The target is a bacterial HigA family addiction module antidote protein.

Target sequence: MSRPPTHPGEYIEETLEELNMSARELSLVLGVPTNRITEIVRGRRGITADTALRIGRWLGTGPDVWMNLQKTWELRTAEQDHGADIERSVRPREVAEADSPVYGT

Starting nanobody, numbered sequentially along the chain: QVQLVESGGGLVQAGGSLRLSCAASGSISSALTVGWYRQAPGKQRELVAVIIVTGTKLYADSVEGRSTISSDNAKNTVYLQLSSLKPEDTAVYYCNAFYQNEENPADNNDYWGQGTQVTVSS

Predicted starting complex, target first:
Amino acid sequence: MSRPPTHPGEYIEETLEELNMSARELSLVLGVPTNRITEIVRGRRGITADTALRIGRWLGTGPDVWMNLQKTWELRTAEQDHGADIERSVRPREVAEADSPVYGT
Amino acid sequence: QVQLVESGGGLVQAGGSLRLSCAASGSISSALTVGWYRQAPGKQRELVAVIIVTGTKLYADSVEGRSTISSDNAKNTVYLQLSSLKPEDTAVYYCNAFYQNEENPADNNDYWGQGTQVTVSS
Repeated sequence: MSRPPTHPGEYIEETLEELNMSARELSLVLGVPTNRITEIVRGRRGITADTALRIGRWLGTGPDVWMNLQKTWELRTAEQDHGADIERSVRPREVAEADSPVYGT
Repeated sequence: QVQLVESGGGLVQAGGSLRLSCAASGSISSALTVGWYRQAPGKQRELVAVIIVTGTKLYADSVEGRSTISSDNAKNTVYLQLSSLKPEDTAVYYCNAFYQNEENPADNNDYWGQGTQVTVSS
């Protein structure tokens, strides 16, 4: 059974628990509405660039690792949900099942 | 307040490995983050790897799969194992520890080591 991809909000939730900090307290630190944080923690909302900048400043990591976590989650989720359908319905340009000599150089 | 001293850098051939160490004068288990950054000549400093306060490890895309960050909290030491080294990994590697500021919680405390040079030859 494949493991479901980790939503970036799981890392935020774990950090809040370790710091004994509520979503409301984090929202005040970040200067964002509380529901943004609660929805991220619940996996219902992704991390946007604005949120990544704020979290990255809060934790001192910078934004990029948070954007990368979001990118990875989105790709793995889409692959699990739609990957087989995509492989059946969209042929790769370089390895089409039919003869496709127009690719090259 | 916290002093960080890197060691373990040096010259290695491409494809080789190095283990960097960072000794801290204070507790790293209470840091919001502790980790490694690097700066190549003429480039901006970039994150390599970080441990956040939960123990979760995050890596830059450029080193994912080729690096492992770890810590020994009893020794206040953070390690970075680099493998499959490439010439583009050549940089000064800095240890960083970042703490919550109790007096001003929105303005956290940032401590840096002086760096250790890693040079990867082709």

All structures and binding effects described here are computed predictions, not laboratory measurements.

## Variant 1: V34M

Binder V34, in CDR1, makes no steady target contact. Is V34M predicted to gain or lose affinity?

Prediction: It gains affinity and becomes the parent for further swaps. M34 makes no steady contact either, so the contacts leave the gain unexplained.

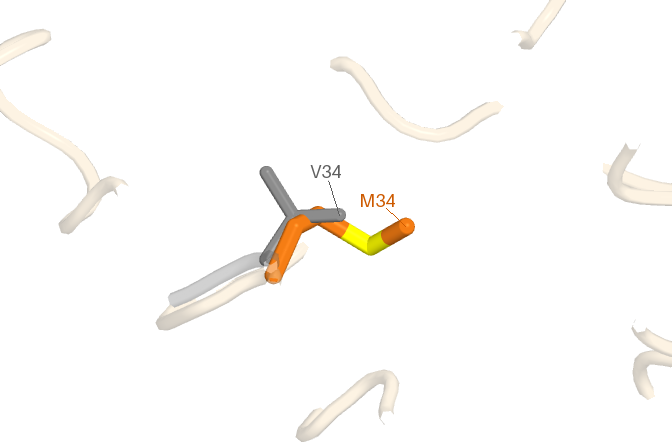
V34M, with no target residue near enough to draw; close-ups show old side chains gray, new ones orange and target residues blue. In every panel, a dashed line is a polar contact in that particular model; the text counts only contacts that most of the models share.

## Variant 2: T54I+L58F

In CDR2, binder T54 rests against target E14, T15 and E18, and binder L58 against target V65, W66 and L69. Should T54I+L58F weaken or strengthen the modelled association?

Prediction: It weakens it greatly, leaving no reliable binding arrangement. Phenylalanine may crowd the hydrophobic patch, or isoleucine may suit its polar neighbors poorly; the two effects cannot be separated.

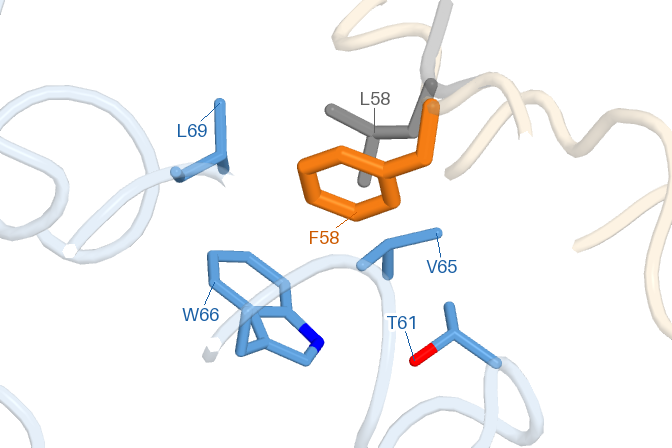
L58F overlaid on the parent's pose, with target T61, V65, W66 and L69.

## Variant 3: L58G+F98Y

Binder L58 covers that same patch, while F98 in CDR3 lies against target L59 and G60. Is L58G+F98Y expected to bind worse?

Prediction: Yes, far worse, and the model cannot place it convincingly. Glycine removes a hydrophobic side chain and tyrosine adds a hydroxyl; either could be responsible.

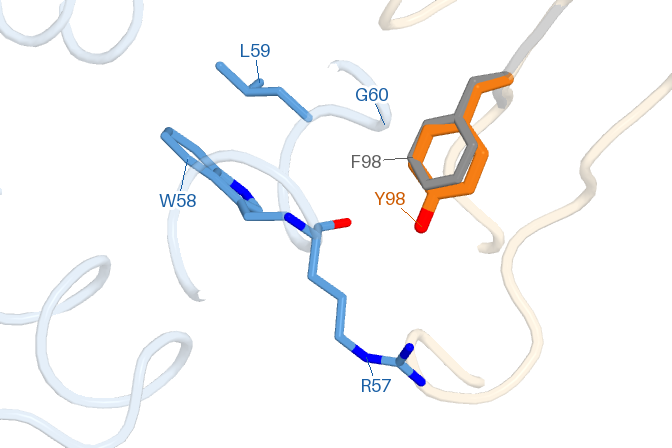
F98Y overlaid on the parent's pose, with target R57, W58, L59 and G60.

## Variant 4: T33I

Binder T33, in CDR1, hydrogen-bonds to the backbone of target L59. How would you describe the predicted impact of T33I?

Prediction: Strongly negative, most likely, with no dependable pose. Isoleucine keeps threonine's branching but lacks the hydroxyl that probably makes this bond.

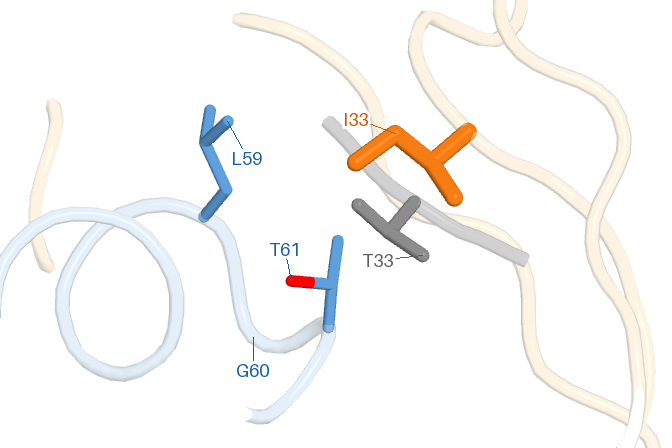
T33I beside target L59, G60 and T61.

## Variant 5: T33W

Does T33W, at the same binder residue that bonds to target L59, gain or lose computed affinity?

Prediction: It loses a great deal, and its placement is uncertain. Tryptophan also lacks the hydroxyl and is much larger, suggesting that this site needs a small polar group.

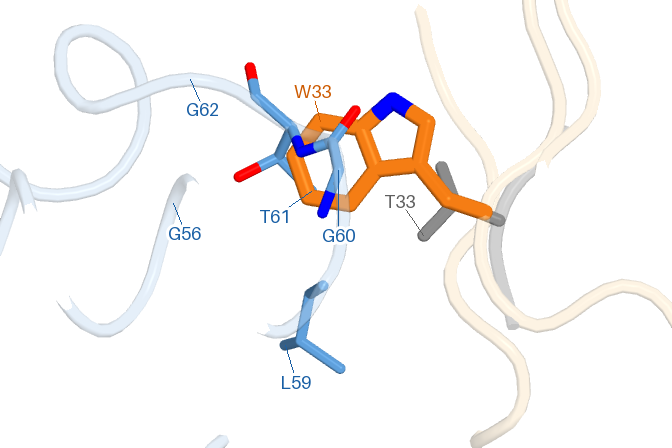
T33W overlaid on the parent's pose, with target G56, L59, G60, T61 and G62.

## Variant 6: L58V

Binder L58 touches target V65, W66 and L69. Is L58V predicted to weaken or strengthen the association?

Prediction: It weakens it sharply, with no trustworthy arrangement. Valine is hydrophobic but shorter and differently branched, so shape appears to matter too.

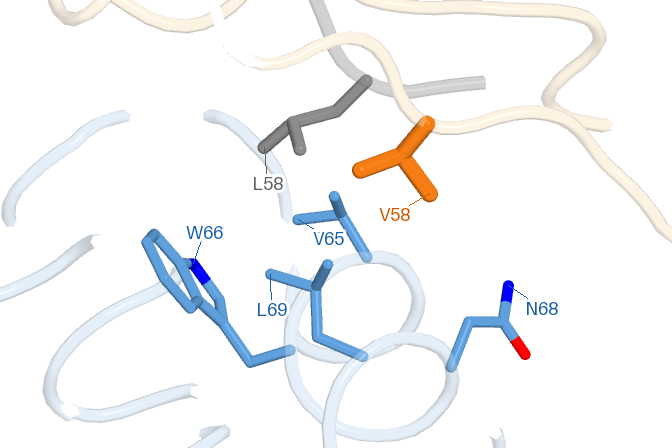
L58V beside target V65, W66, N68 and L69.

## Variant 7: F98N

Binder F98 lies over target L59 and G60. Is F98N expected to bind worse?

Prediction: Yes, worse. N98 only grazes those residues, probably because a small polar amide cannot replace the ring's broad nonpolar face.

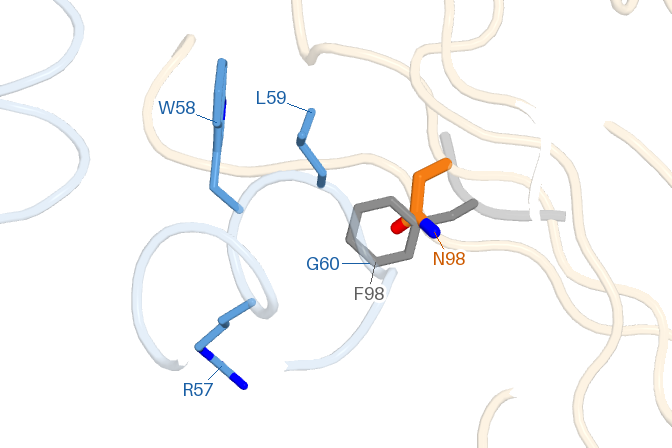
F98N beside target R57, W58, L59 and G60.

## Variant 8: L58E

What impact should L58E have, given that binder L58 sits against target V65, W66 and L69?

Prediction: A very negative one, most likely; no credible pose emerges. Burying a charge against nonpolar side chains is probably costly.

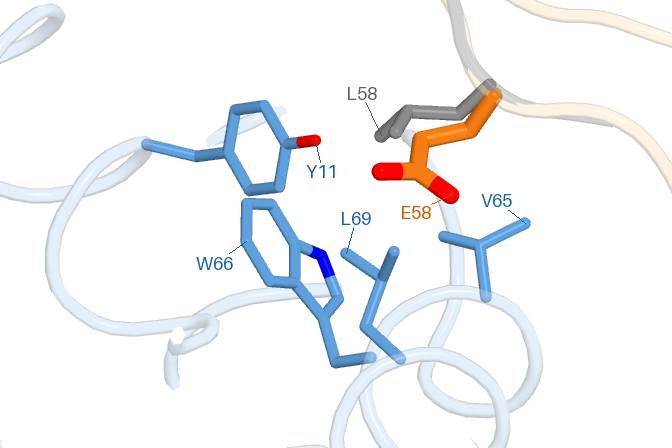
L58E overlaid on the parent's pose, with target Y11, V65, W66 and L69.

## Variant 9: F98W

Binder F98 meets target L59 and G60. Does F98W gain or lose predicted affinity?

Prediction: It loses affinity. The binder sits differently, with W98 against target G60, T61 and G62 instead of L59. The larger ring may not fit the original site.

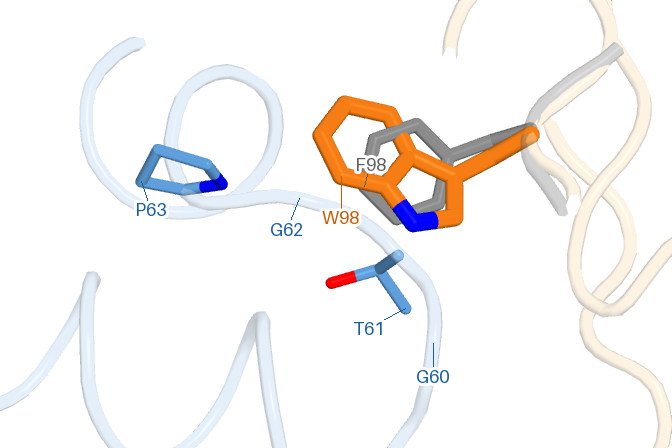
F98W with the parent overlaid on the new pose, beside target G60, T61, G62 and P63.

## Variant 10: L32F

Binder L32, in CDR1, touches target L19. Does L32F weaken or strengthen the modelled association?

Prediction: It does neither appreciably, and the parent stays. The pose shifts and F32 has no steady target contact, so the L19 contact may be dispensable.

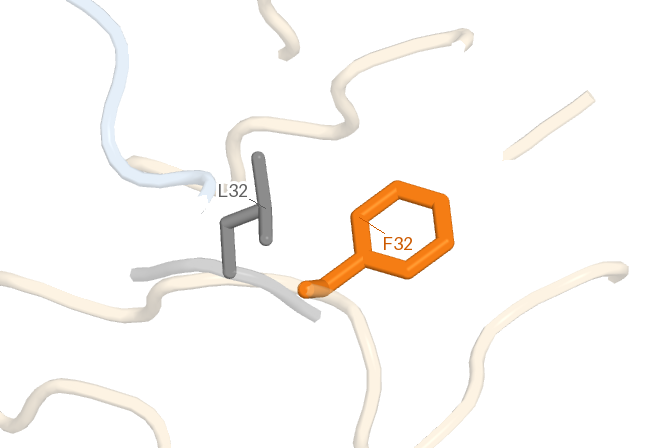
L32F with the parent overlaid on the new pose and no target residue near enough to draw.

## Variant 11: I52S

Binder I52, in CDR2, only brushes target T15 and T61. Is I52S expected to bind worse?

Prediction: Yes, much worse, without a reliable pose. Such light contacts hardly explain this; isoleucine may support the loop's shape.

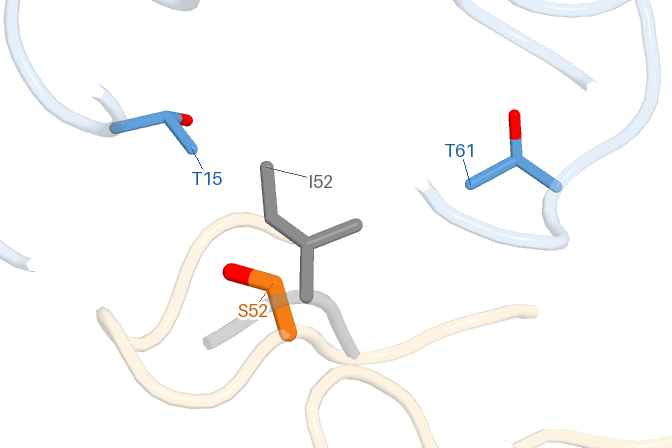
I52S overlaid on the parent's pose, with target T15 and T61.

## Variant 12: G55K

Binder G55, in CDR2, has no lasting target contact. How would you describe the computed impact of G55K?

Prediction: Strongly positive, most likely, and this becomes the parent. K55 lies against target E14 and E18 and forms salt bridges with both, so pairing with this acidic helix probably drives the gain.

Nearby, binder I52 now touches target L59, binder T56 hydrogen-bonds to target E14, and binder L58 reaches target Y11. Binder T54 loses contact with target E14 and T15.

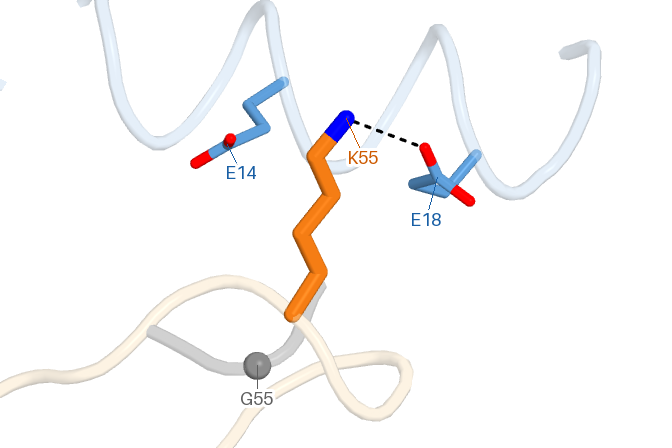
G55K beside target E14 and E18.

## Variant 13: T56I+P105F

Binder T56 touches target Y11 and hydrogen-bonds to E14, while binder P105, in CDR3, has no steady contact. Is T56I+P105F predicted to gain or lose affinity?

Prediction: It gains affinity, and both swaps join the parent. I56 rests against target Y11 and E14 without the hydrogen bond, F105 reaches target V29, and binder K55 no longer lies against target E14. Added nonpolar contact may explain the gain, but neither swap can be credited alone.

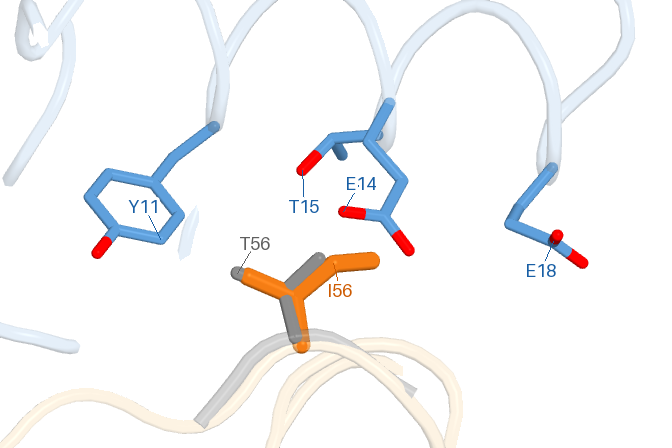
T56I beside target Y11, E14, T15 and E18.

## Variant 14: K55R+I56T

Binder K55 forms a salt bridge with target E18, and binder I56 touches target Y11 and E14. Should K55R+I56T weaken or strengthen the modelled association?

Prediction: It weakens it. R55 touches target E14 and E18 and forms salt bridges with E17 and E18, while T56 keeps Y11 and regains the E14 hydrogen bond. Binder T33 and I52 gain contacts, and binder L47 loses target T61. The extra polar bonds may not repay the loss of isoleucine's packing, though arginine could also be at fault.

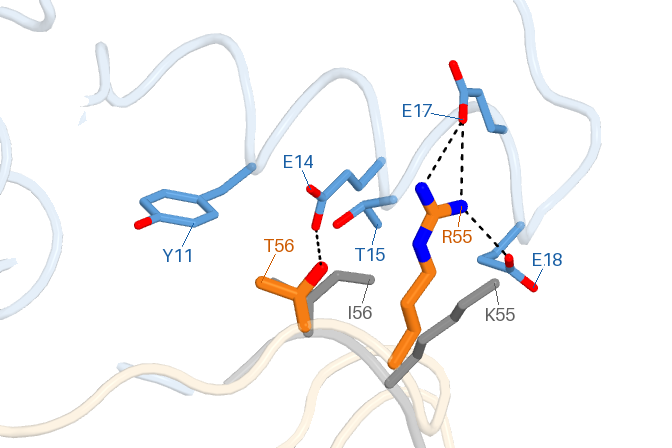
K55R+I56T beside target Y11, E14, T15, E17 and E18.

## Variant 15: V53Y+I56R

In CDR2, binder V53 touches target E18 and L19, and binder I56 touches target Y11 and E14. Is V53Y+I56R expected to bind worse?

Prediction: Yes, far worse, with no convincing placement. Both replacements are larger and may crowd the helix, but their effects are not separated.

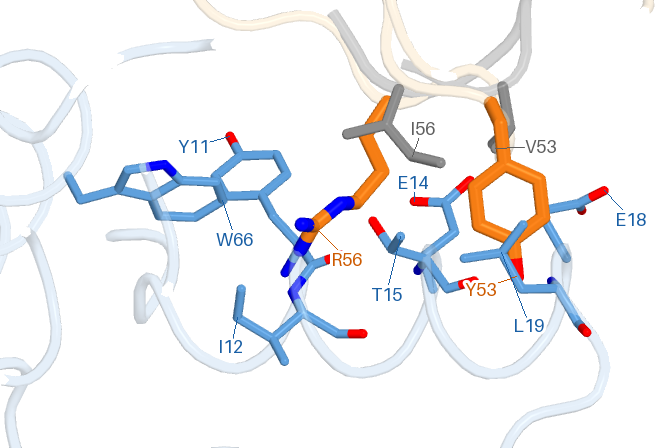
V53Y+I56R overlaid on the parent's pose, with target Y11, I12, E14, T15, E18, L19 and W66.

## Variant 16: L58H

Binder L58 now touches target Y11, V65, W66 and L69. What is the predicted impact of L58H?

Prediction: Strongly negative, most likely. H58 keeps Y11, V65 and L69 but loses W66. In the binder's framework, Y37 loses its hydrogen bond to the target G60 backbone, L47 its contact with target T61, and D61 its packing against target N68. A flat, polar ring probably fits this patch poorly and unsettles its surroundings.

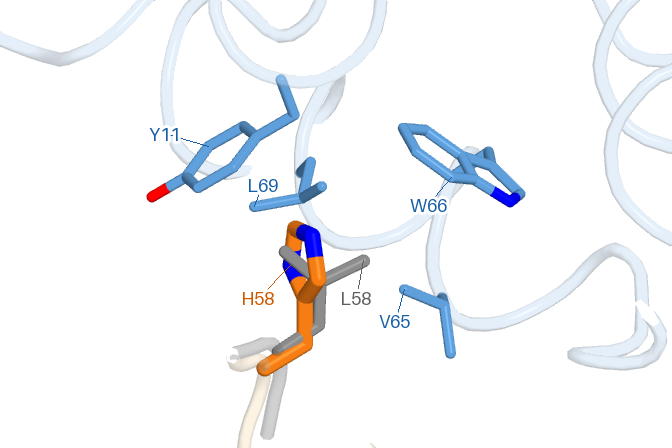
L58H beside target Y11, V65, W66 and L69.

## What the target wants

The best design is variant 13, carrying V34M+G55K+T56I+P105F. It is predicted to bind far better than the start, with a confidently modelled interface.

Final sequence: QVQLVESGGGLVQAGGSLRLSCAASGSISSALTMGWYRQAPGKQRELVAVIIVTKIKLYADSVEGRSTISSDNAKNTVYLQLSSLKPEDTAVYYCNAFYQNEENFADNNDYWGQGTQVTVSS

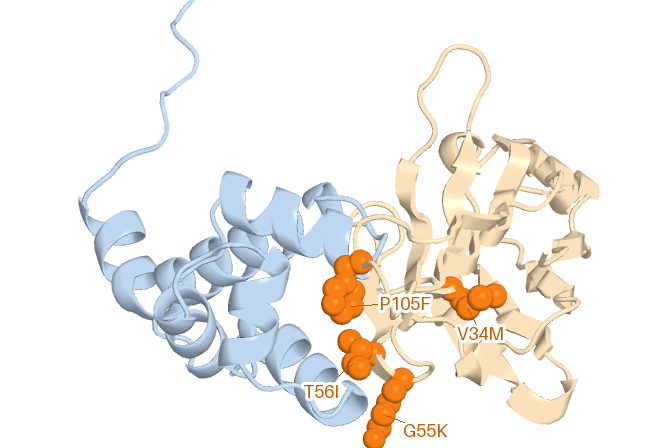
The final complex, with the target pale blue, the binder pale orange and side chains changed from the start as orange spheres.

The predictions favor leucine at binder 58, filling the patch of target Y11, V65, W66 and L69. Around target L59 and G60, they favor a small hydrogen-bonding threonine at binder 33, isoleucine at 52 and phenylalanine at 98. Facing the target's acidic helix, they favor lysine at binder 55, paired with E18.

Binder I56 and F105 are favored as a pair, adding nonpolar contact with target Y11 and V29, and M34 helps for unclear reasons. Binder Y37 and D61, never swapped, supply a hydrogen bond to the target G60 backbone and a salt bridge to target K71.

The predictions argue against shortening L58 or making it polar, removing the T33 hydroxyl, replacing I52 with serine, giving position 98 a small amide or a larger ring, and enlarging positions 53 and 56 together.